Interviewer: The target is the transcriptional regulator MntR from Parachlamydiales: MKKKIHRAVPFIATRNHHLLEVAEDYVEIVQDLITAKGEARVCDIAEYLGVSHVTVIRAVERLKKKGYLTSQQHQPVTLTAEGEKLAAFCKKRHKFLLVYLMALGVPEDIAAIDVEGMEHHISQVTMEAFQKHLEFLQK

The starting nanobody, numbered sequentially along its chain, is: QLQLVESGGGLVQAGGSMRLSCAASGTSDFLSMGWHRQAPGKQRELVAKIIVGATYYDDSVKGRFTISRDNTKNTVYLQMNSLKVEDTAVYYCAAKLSPRLPTLYWGQGTQVTVSS

Backbone model:
Amino acid sequence: MKKKIHRAVPFIATRNHHLLEVAEDYVEIVQDLITAKGEARVCDIAEYLGVSHVTVIRAVERLKKKGYLTSQQHQPVTLTAEGEKLAAFCKKRHKFLLVYLMALGVPEDIAAIDVEGMEHHISQVTMEAFQKHLEFLQK
Amino acid sequence: QLQLVESGGGLVQAGGSMRLSCAASGTSDFLSMGWHRQAPGKQRELVAKIIVGATYYDDSVKGRFTISRDNTKNTVYLQMNSLKVEDTAVYYCAAKLSPRLPTLYWGQGTQVTVSS
């Protein structure tokens, strides 16, 4: 019996699923940086996402073409109206999942890590079931 | 843009009570707000926080301190009862905007001194 099968198995994401994860992560962090610091600079985005400046620049260019972000040369990154809508959705989903896991008894620091790993992979049907369950628990 | 303004510190006798306030501006949508304290020669430590409707307390203050939030004033309070000399510290309001931004945003701090 092989004993190495318990190593963390990386999630294998499809190309389309990965692109959606990138869009969600970027709009959320851009919104948060603007709220916290007044602007979202490439260096701050890179630092908080744990990626290179080049990776951020390439992702921002793709997300500008998709209509989520705007930027001018040498200027901070901003959100379009569609980017703002996506960011708000993602932030609400993230907060809900954190509350839900903590209501199940998961410590906050562990719940925060687990939400980061799961939030992009949960179907709407499952989210609705979680919402009903949380309402039941709070009765 | 995010600002935290503390008030309410001072001198109090052991066994007394004191209420700290922290008014937030720039946003009302925080992941968490709370209080930390730093006693002389010690590291800053979490005292109490509110995270998305749940409250947490350090064991040393449980039952004596109460954290609450007034959403209409975007203000968080720390009611401190049965104060002890070891509660003497600079008390800091702290906020976390979101899980993705691990940085805590801090107020200036207010001194609480408990005399025997």

Designer: All structures and effects here are computed predictions, not measurements, and real binding may differ.

Interviewer: What does Ser98→Asp in the binder's CDR3 do?

Designer: Predicted affinity falls sharply. Ser98 hydrogen-bonds to the target's Asp32, and the mutant has no reliable placement on MntR. Aspartate probably turns that bond into repulsion between two negative charges, so serine stays.

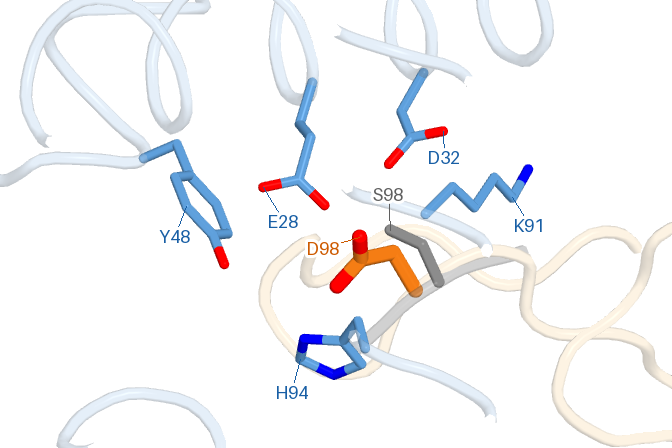
Ser98→Asp, with the old side chain gray, the new one orange and target residues, including Asp32, blue. The close-ups each come from a single predicted structure, whose polar contacts are dashed; some don't hold up in repeat predictions, and the text doesn't count them.

Interviewer: And next door, Pro99→Asp?

Designer: This mutant is predicted to bind much more tightly and becomes the baseline. Proline only rests against the target's His94, while aspartate keeps that contact and adds a hydrogen bond. The bond seems to outweigh the cost of approaching the target's negative Glu116.

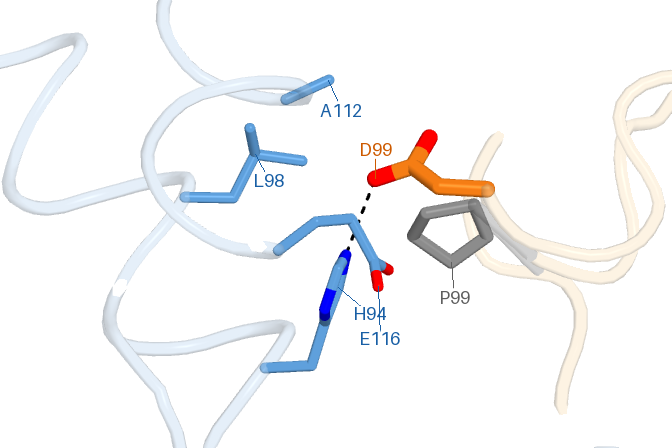
Pro99→Asp beside the target's His94, Leu98, Ala112 and Glu116.

Interviewer: How does Ile51→Pro in CDR2 fare?

Designer: It is a predicted loss. Isoleucine lies against the target's Leu98 and Glu108, whereas proline only grazes Glu108. The compact ring probably lacks the reach to cover this patch, and Ile51 is kept.

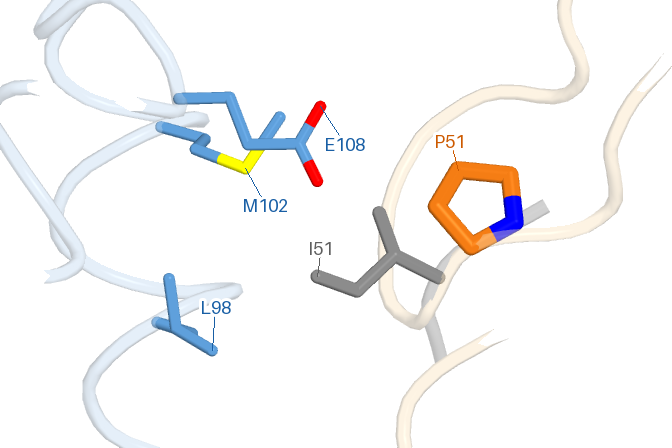
Ile51→Pro with the target's Leu98, Met102 and Glu108.

Interviewer: Back in CDR3, what about Asp99→Ser?

Designer: Predicted affinity falls, so aspartate remains. Serine still hydrogen-bonds to the target's His94 and removes the like charge near Glu116, but it no longer packs against the histidine. A hydrogen bond alone apparently cannot match what aspartate offers.

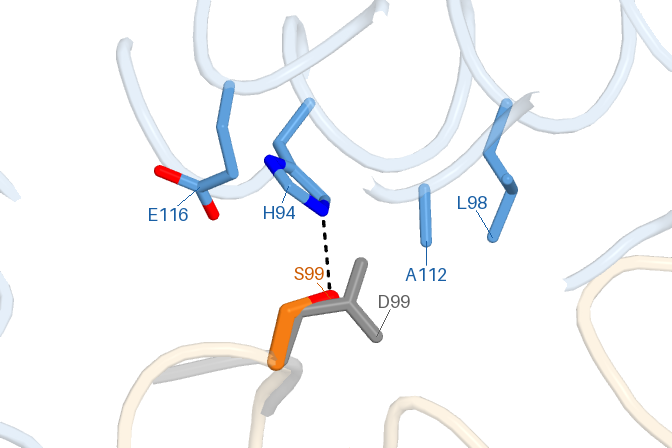
Asp99→Ser near the target's His94 and Glu116.

Interviewer: What happens with Leu31→His in CDR1?

Designer: The predicted loss is large, and the swap is dropped. Leucine makes a nonpolar contact with the target's Leu98, and histidine instead hydrogen-bonds to its Glu108. That looks like a poor trade for hydrophobic packing. The binder's Leu2 also loses touch with the target's Thr35 and Ala36.

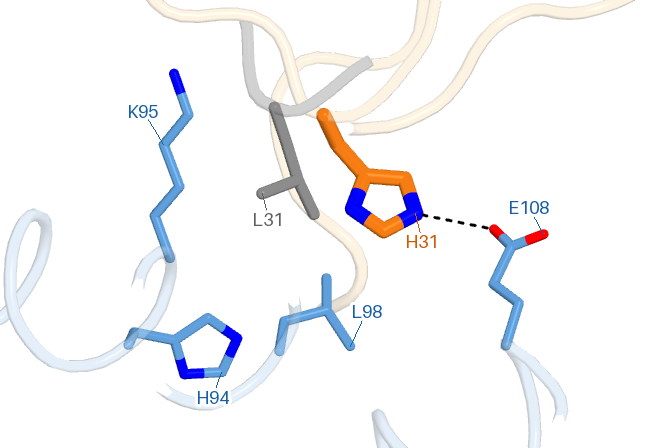
Leu31→His among the target's His94, Lys95, Leu98 and Glu108.

Interviewer: And Lys96→His in CDR3?

Designer: That mutant is predicted to bind much more weakly, so lysine stays. Lys96 only brushes the target's Glu108, and histidine finds no lasting partner. So faint a contact hardly explains the size of the drop. Lysine's long, positive side chain may attract the glutamate, and the binder also loses contacts elsewhere, with the target's Thr35 and Leu33.

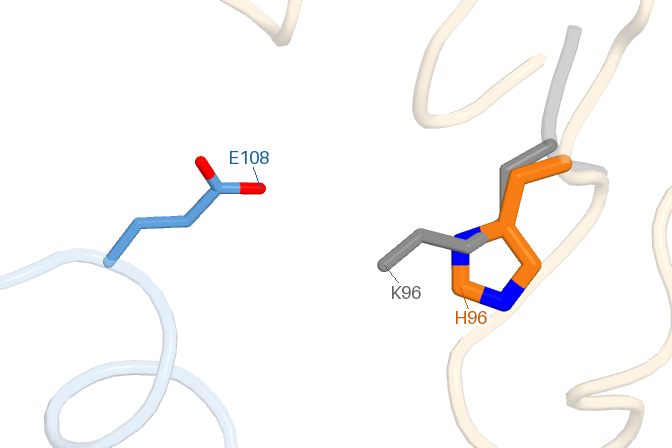
Lys96→His and the target's Glu108.

Interviewer: Suppose CDR2 and CDR3 change together, with Ala54→Leu/Lys96→Thr?

Designer: Predicted affinity falls steeply, and neither swap is kept. In the baseline, Ala54 skims the target's Met102 and Lys96 its Glu108, but the mutant cannot be placed with confidence. Losing the positive charge would fit the Lys96→His result, though leucine's extra bulk could also be responsible.

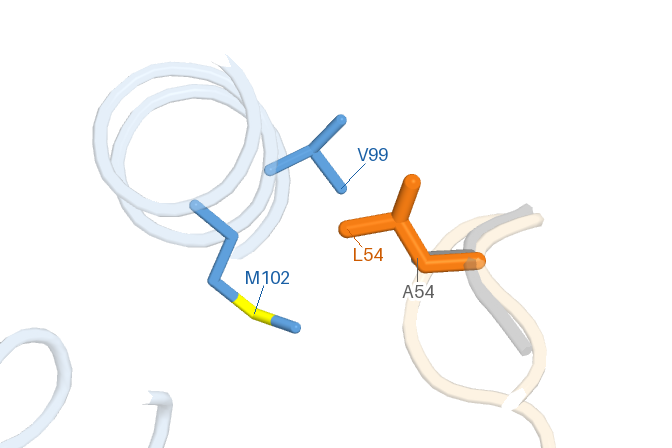
Ala54→Leu, overlaid on the baseline's pose, with the target's Val99 and Met102.

Interviewer: What about Leu97→Phe/Leu101→Ile, both in CDR3?

Designer: The pair gives a predicted loss, so both leucines remain. Binder position 97 still meets the target's Asp32 and Thr35, adding a backbone hydrogen bond to Lys91. Position 101 still meets the target's Ile29, Asp32, Leu33 and Tyr48. However, the binder's Leu2 and Thr27 both come away from the target's Thr35. The new shapes may disturb nearby packing, but neither swap can be singled out.

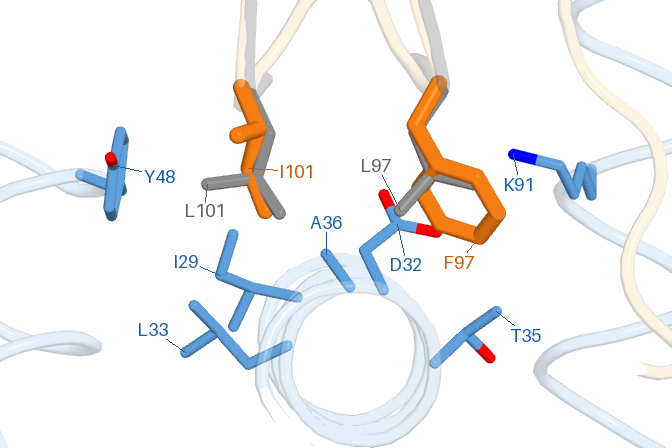
Leu97→Phe/Leu101→Ile with target residues including Ile29, Asp32, Thr35 and Tyr48.

Interviewer: What does Gly53→Val do in CDR2?

Designer: Predicted affinity rises, making this the baseline. Glycine has no side chain and no consistent contact, while valine reaches the target's Val99. Bringing two nonpolar groups together shields them from water, which plausibly explains the gain.

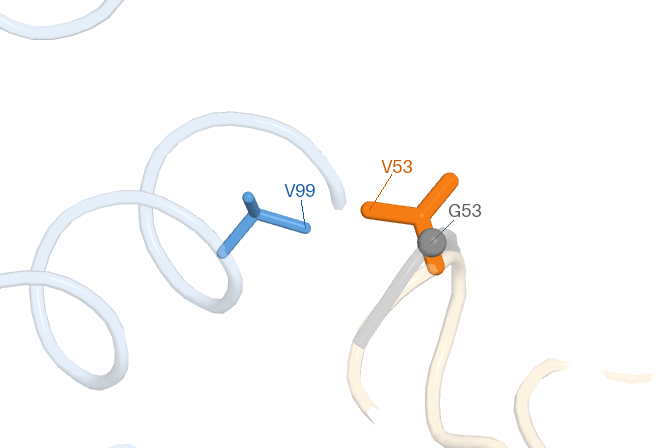
Gly53→Val and the target's Val99.

Interviewer: And Lys49→His in the same loop?

Designer: The mutant is predicted to bind more weakly, so Lys49 stays. Its salt bridge to the target's Glu108 becomes a hydrogen bond. Histidine is mostly uncharged at neutral pH, so it probably makes a poorer partner for a carboxylate.

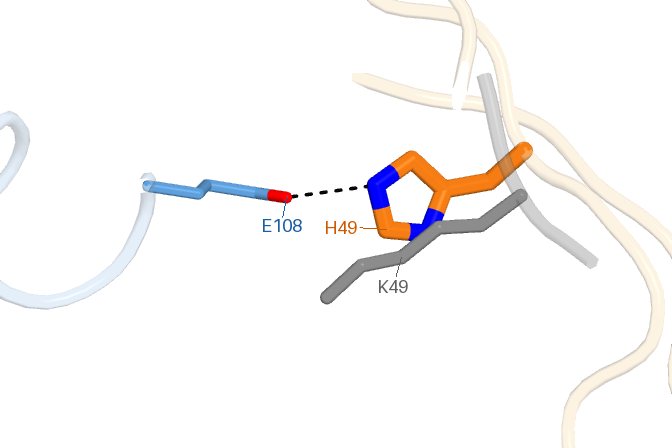
Lys49→His beside the target's Glu108.

Interviewer: Still in CDR2, how does Val52→Gly/Tyr56→Ile turn out?

Designer: It brings a predicted gain, and both swaps join the baseline. Val52 sits against the target's Lys95 and Val99, which glycine scarcely reaches. Ile56 keeps tyrosine's contact with the target's Met102 and adds Glu108. In the binder's CDR1, Asp29 trades its salt bridge to the target's Lys95 for contact with Lys91, while binder Phe30 gains a backbone hydrogen bond to Lys95. Glycine may let the loops settle differently, or isoleucine may fit better, and this mutant cannot separate the two.

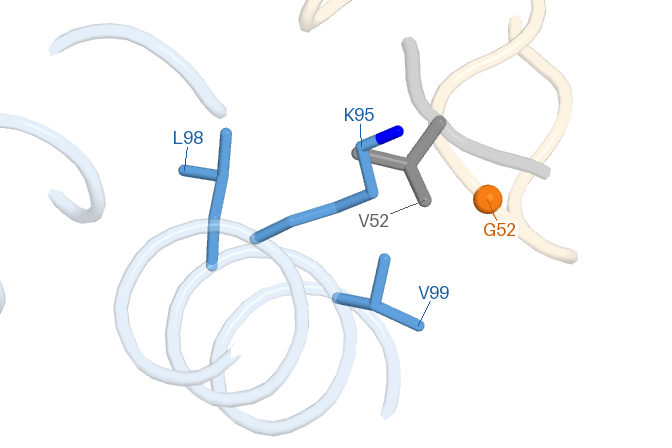
Val52→Gly with the target's Lys95, Leu98 and Val99.

Interviewer: What about Thr27→Phe in CDR1?

Designer: Predicted affinity falls, and threonine is retained. Either side chain lies against the target's Thr35, so the large ring finds no extra partner. The binder's Asp29 also switches back from the target's Lys91 to Lys95. These contacts offer no clear reason for the loss.

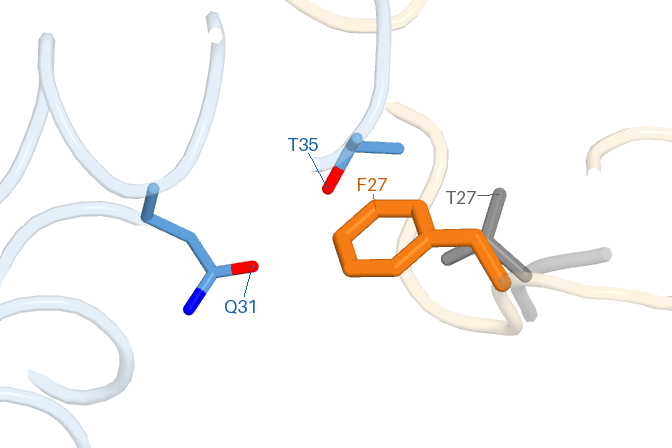
Thr27→Phe near the target's Gln31 and Thr35.

Interviewer: And Asp99→Phe in CDR3?

Designer: This is a predicted loss, leaving Asp99 in place. Phenylalanine spreads across the target's His94, Ala112 and Glu116 but gives up the hydrogen bond to His94. Of the four residues tried here, only aspartate both bonds to and packs against that histidine, which may be why it leads.

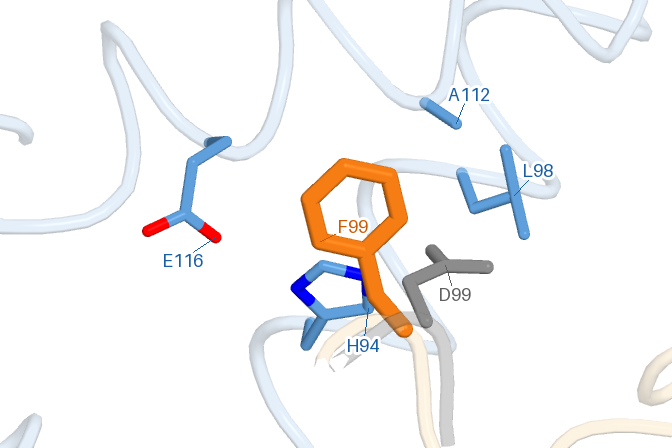
Asp99→Phe with the target's His94, Ala112 and Glu116.

Interviewer: What follows from Arg100→Glu, one position along?

Designer: Predicted affinity falls a long way, so arginine stays. Arg100 forms salt bridges with the target's Asp25 and Glu116, and with glutamate no dependable binding arrangement emerges. Reversing the charge likely replaces both attractions with repulsion.

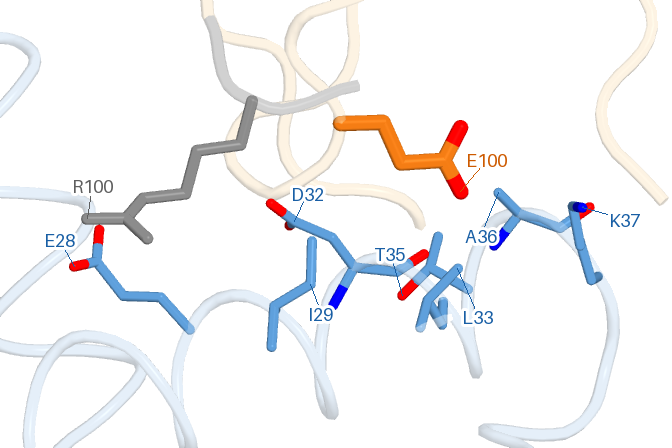
Arg100→Glu, overlaid on the baseline's pose, with target residues including Glu28, Ile29 and Asp32.

Interviewer: How about Leu31→Gly in CDR1?

Designer: It is predicted to bind far more weakly, and leucine is kept. In this baseline Leu31 nestles against the target's His94, Lys95 and Leu98, while glycine makes only glancing contact with Lys95. Together with the histidine mutant, this suggests that the site needs a side chain that is both sizeable and nonpolar.

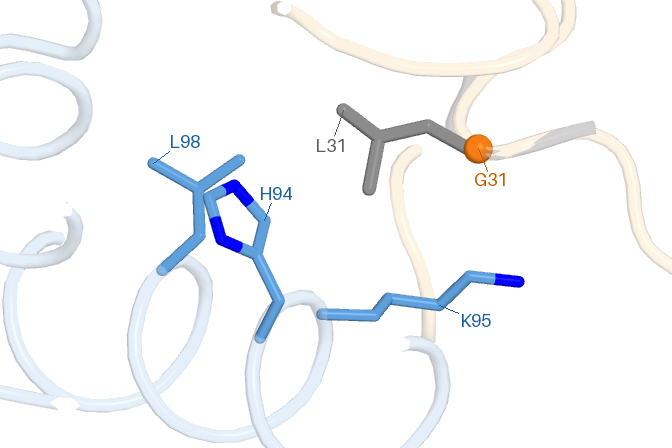
Leu31→Gly among the target's His94, Lys95 and Leu98.

Interviewer: And Ser28→Asp/Ile56→Tyr, across CDR1 and CDR2?

Designer: Predicted affinity is essentially unchanged, and the baseline stands. Neither residue at binder position 28 holds a target contact. Tyr56 keeps the target's Met102 but loses Glu108, and the binder's Ile51 loses both, while CDR3 adds packing against the target's Ala112 and Glu116. Position 56 may accept either residue, though the two swaps could also offset each other.

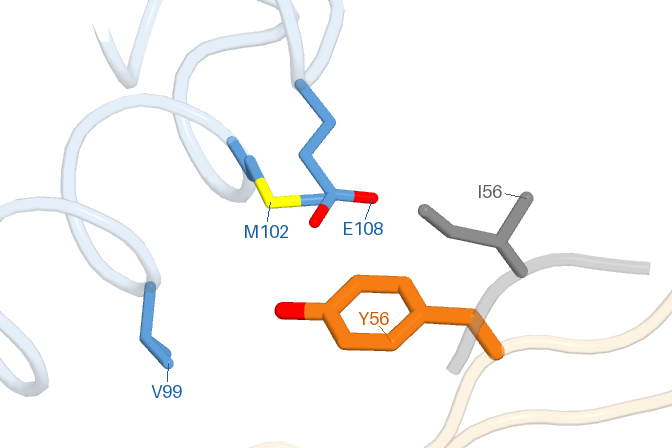
Ile56→Tyr with the target's Val99, Met102 and Glu108.

Interviewer: Which design comes out best overall?

Designer: The one carrying Val52→Gly/Gly53→Val/Tyr56→Ile/Pro99→Asp, which is predicted to bind much more tightly than the start. Its sequence is: QLQLVESGGGLVQAGGSMRLSCAASGTSDFLSMGWHRQAPGKQRELVAKIIGVATIYDDSVKGRFTISRDNTKNTVYLQMNSLKVEDTAVYYCAAKLSDRLPTLYWGQGTQVTVSS

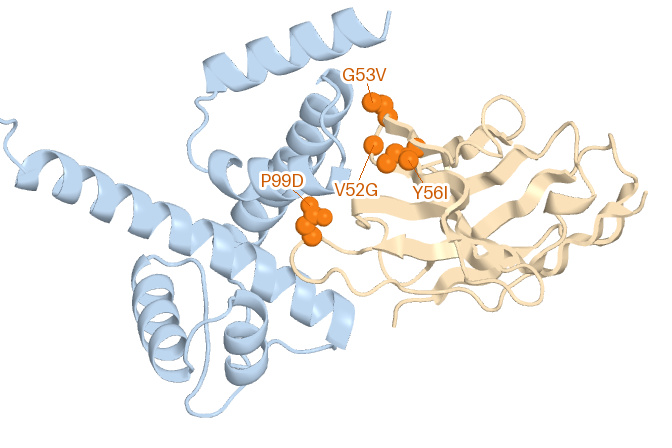
The whole final complex, with the target pale blue, the binder pale orange and side chains that differ from the start as orange spheres.

Interviewer: So what does this target want from a binder?

Designer: The predictions favor positive side chains facing its acidic ones: binder Arg100 for the target's Asp25 and Glu116, and binder Lys49 and Lys96 for its Glu108. They also favor specific polar partners in CDR3, with a neutral Ser98 bonding to the target's Asp32, and Asp99 both bonding to and packing against its His94.

The preferred packing is largely aliphatic. Binder Leu31 and Ile51 cover the helix around the target's Leu98, while binder Leu97 and Leu101 cover the helix around its Asp32. In CDR2, valine at 53 is favored over glycine, although its contact with the target's Val99 does not persist in the final design, and Gly52 with Ile56 is supported only as a pair.

The predictions argue against acidic residues at binder positions 98 and 100, replacing Lys49 or Lys96, and giving up nonpolar bulk at 31 or 51. They also disfavor phenylalanine at 27 or 99, so a larger side chain is no guarantee of a predicted gain.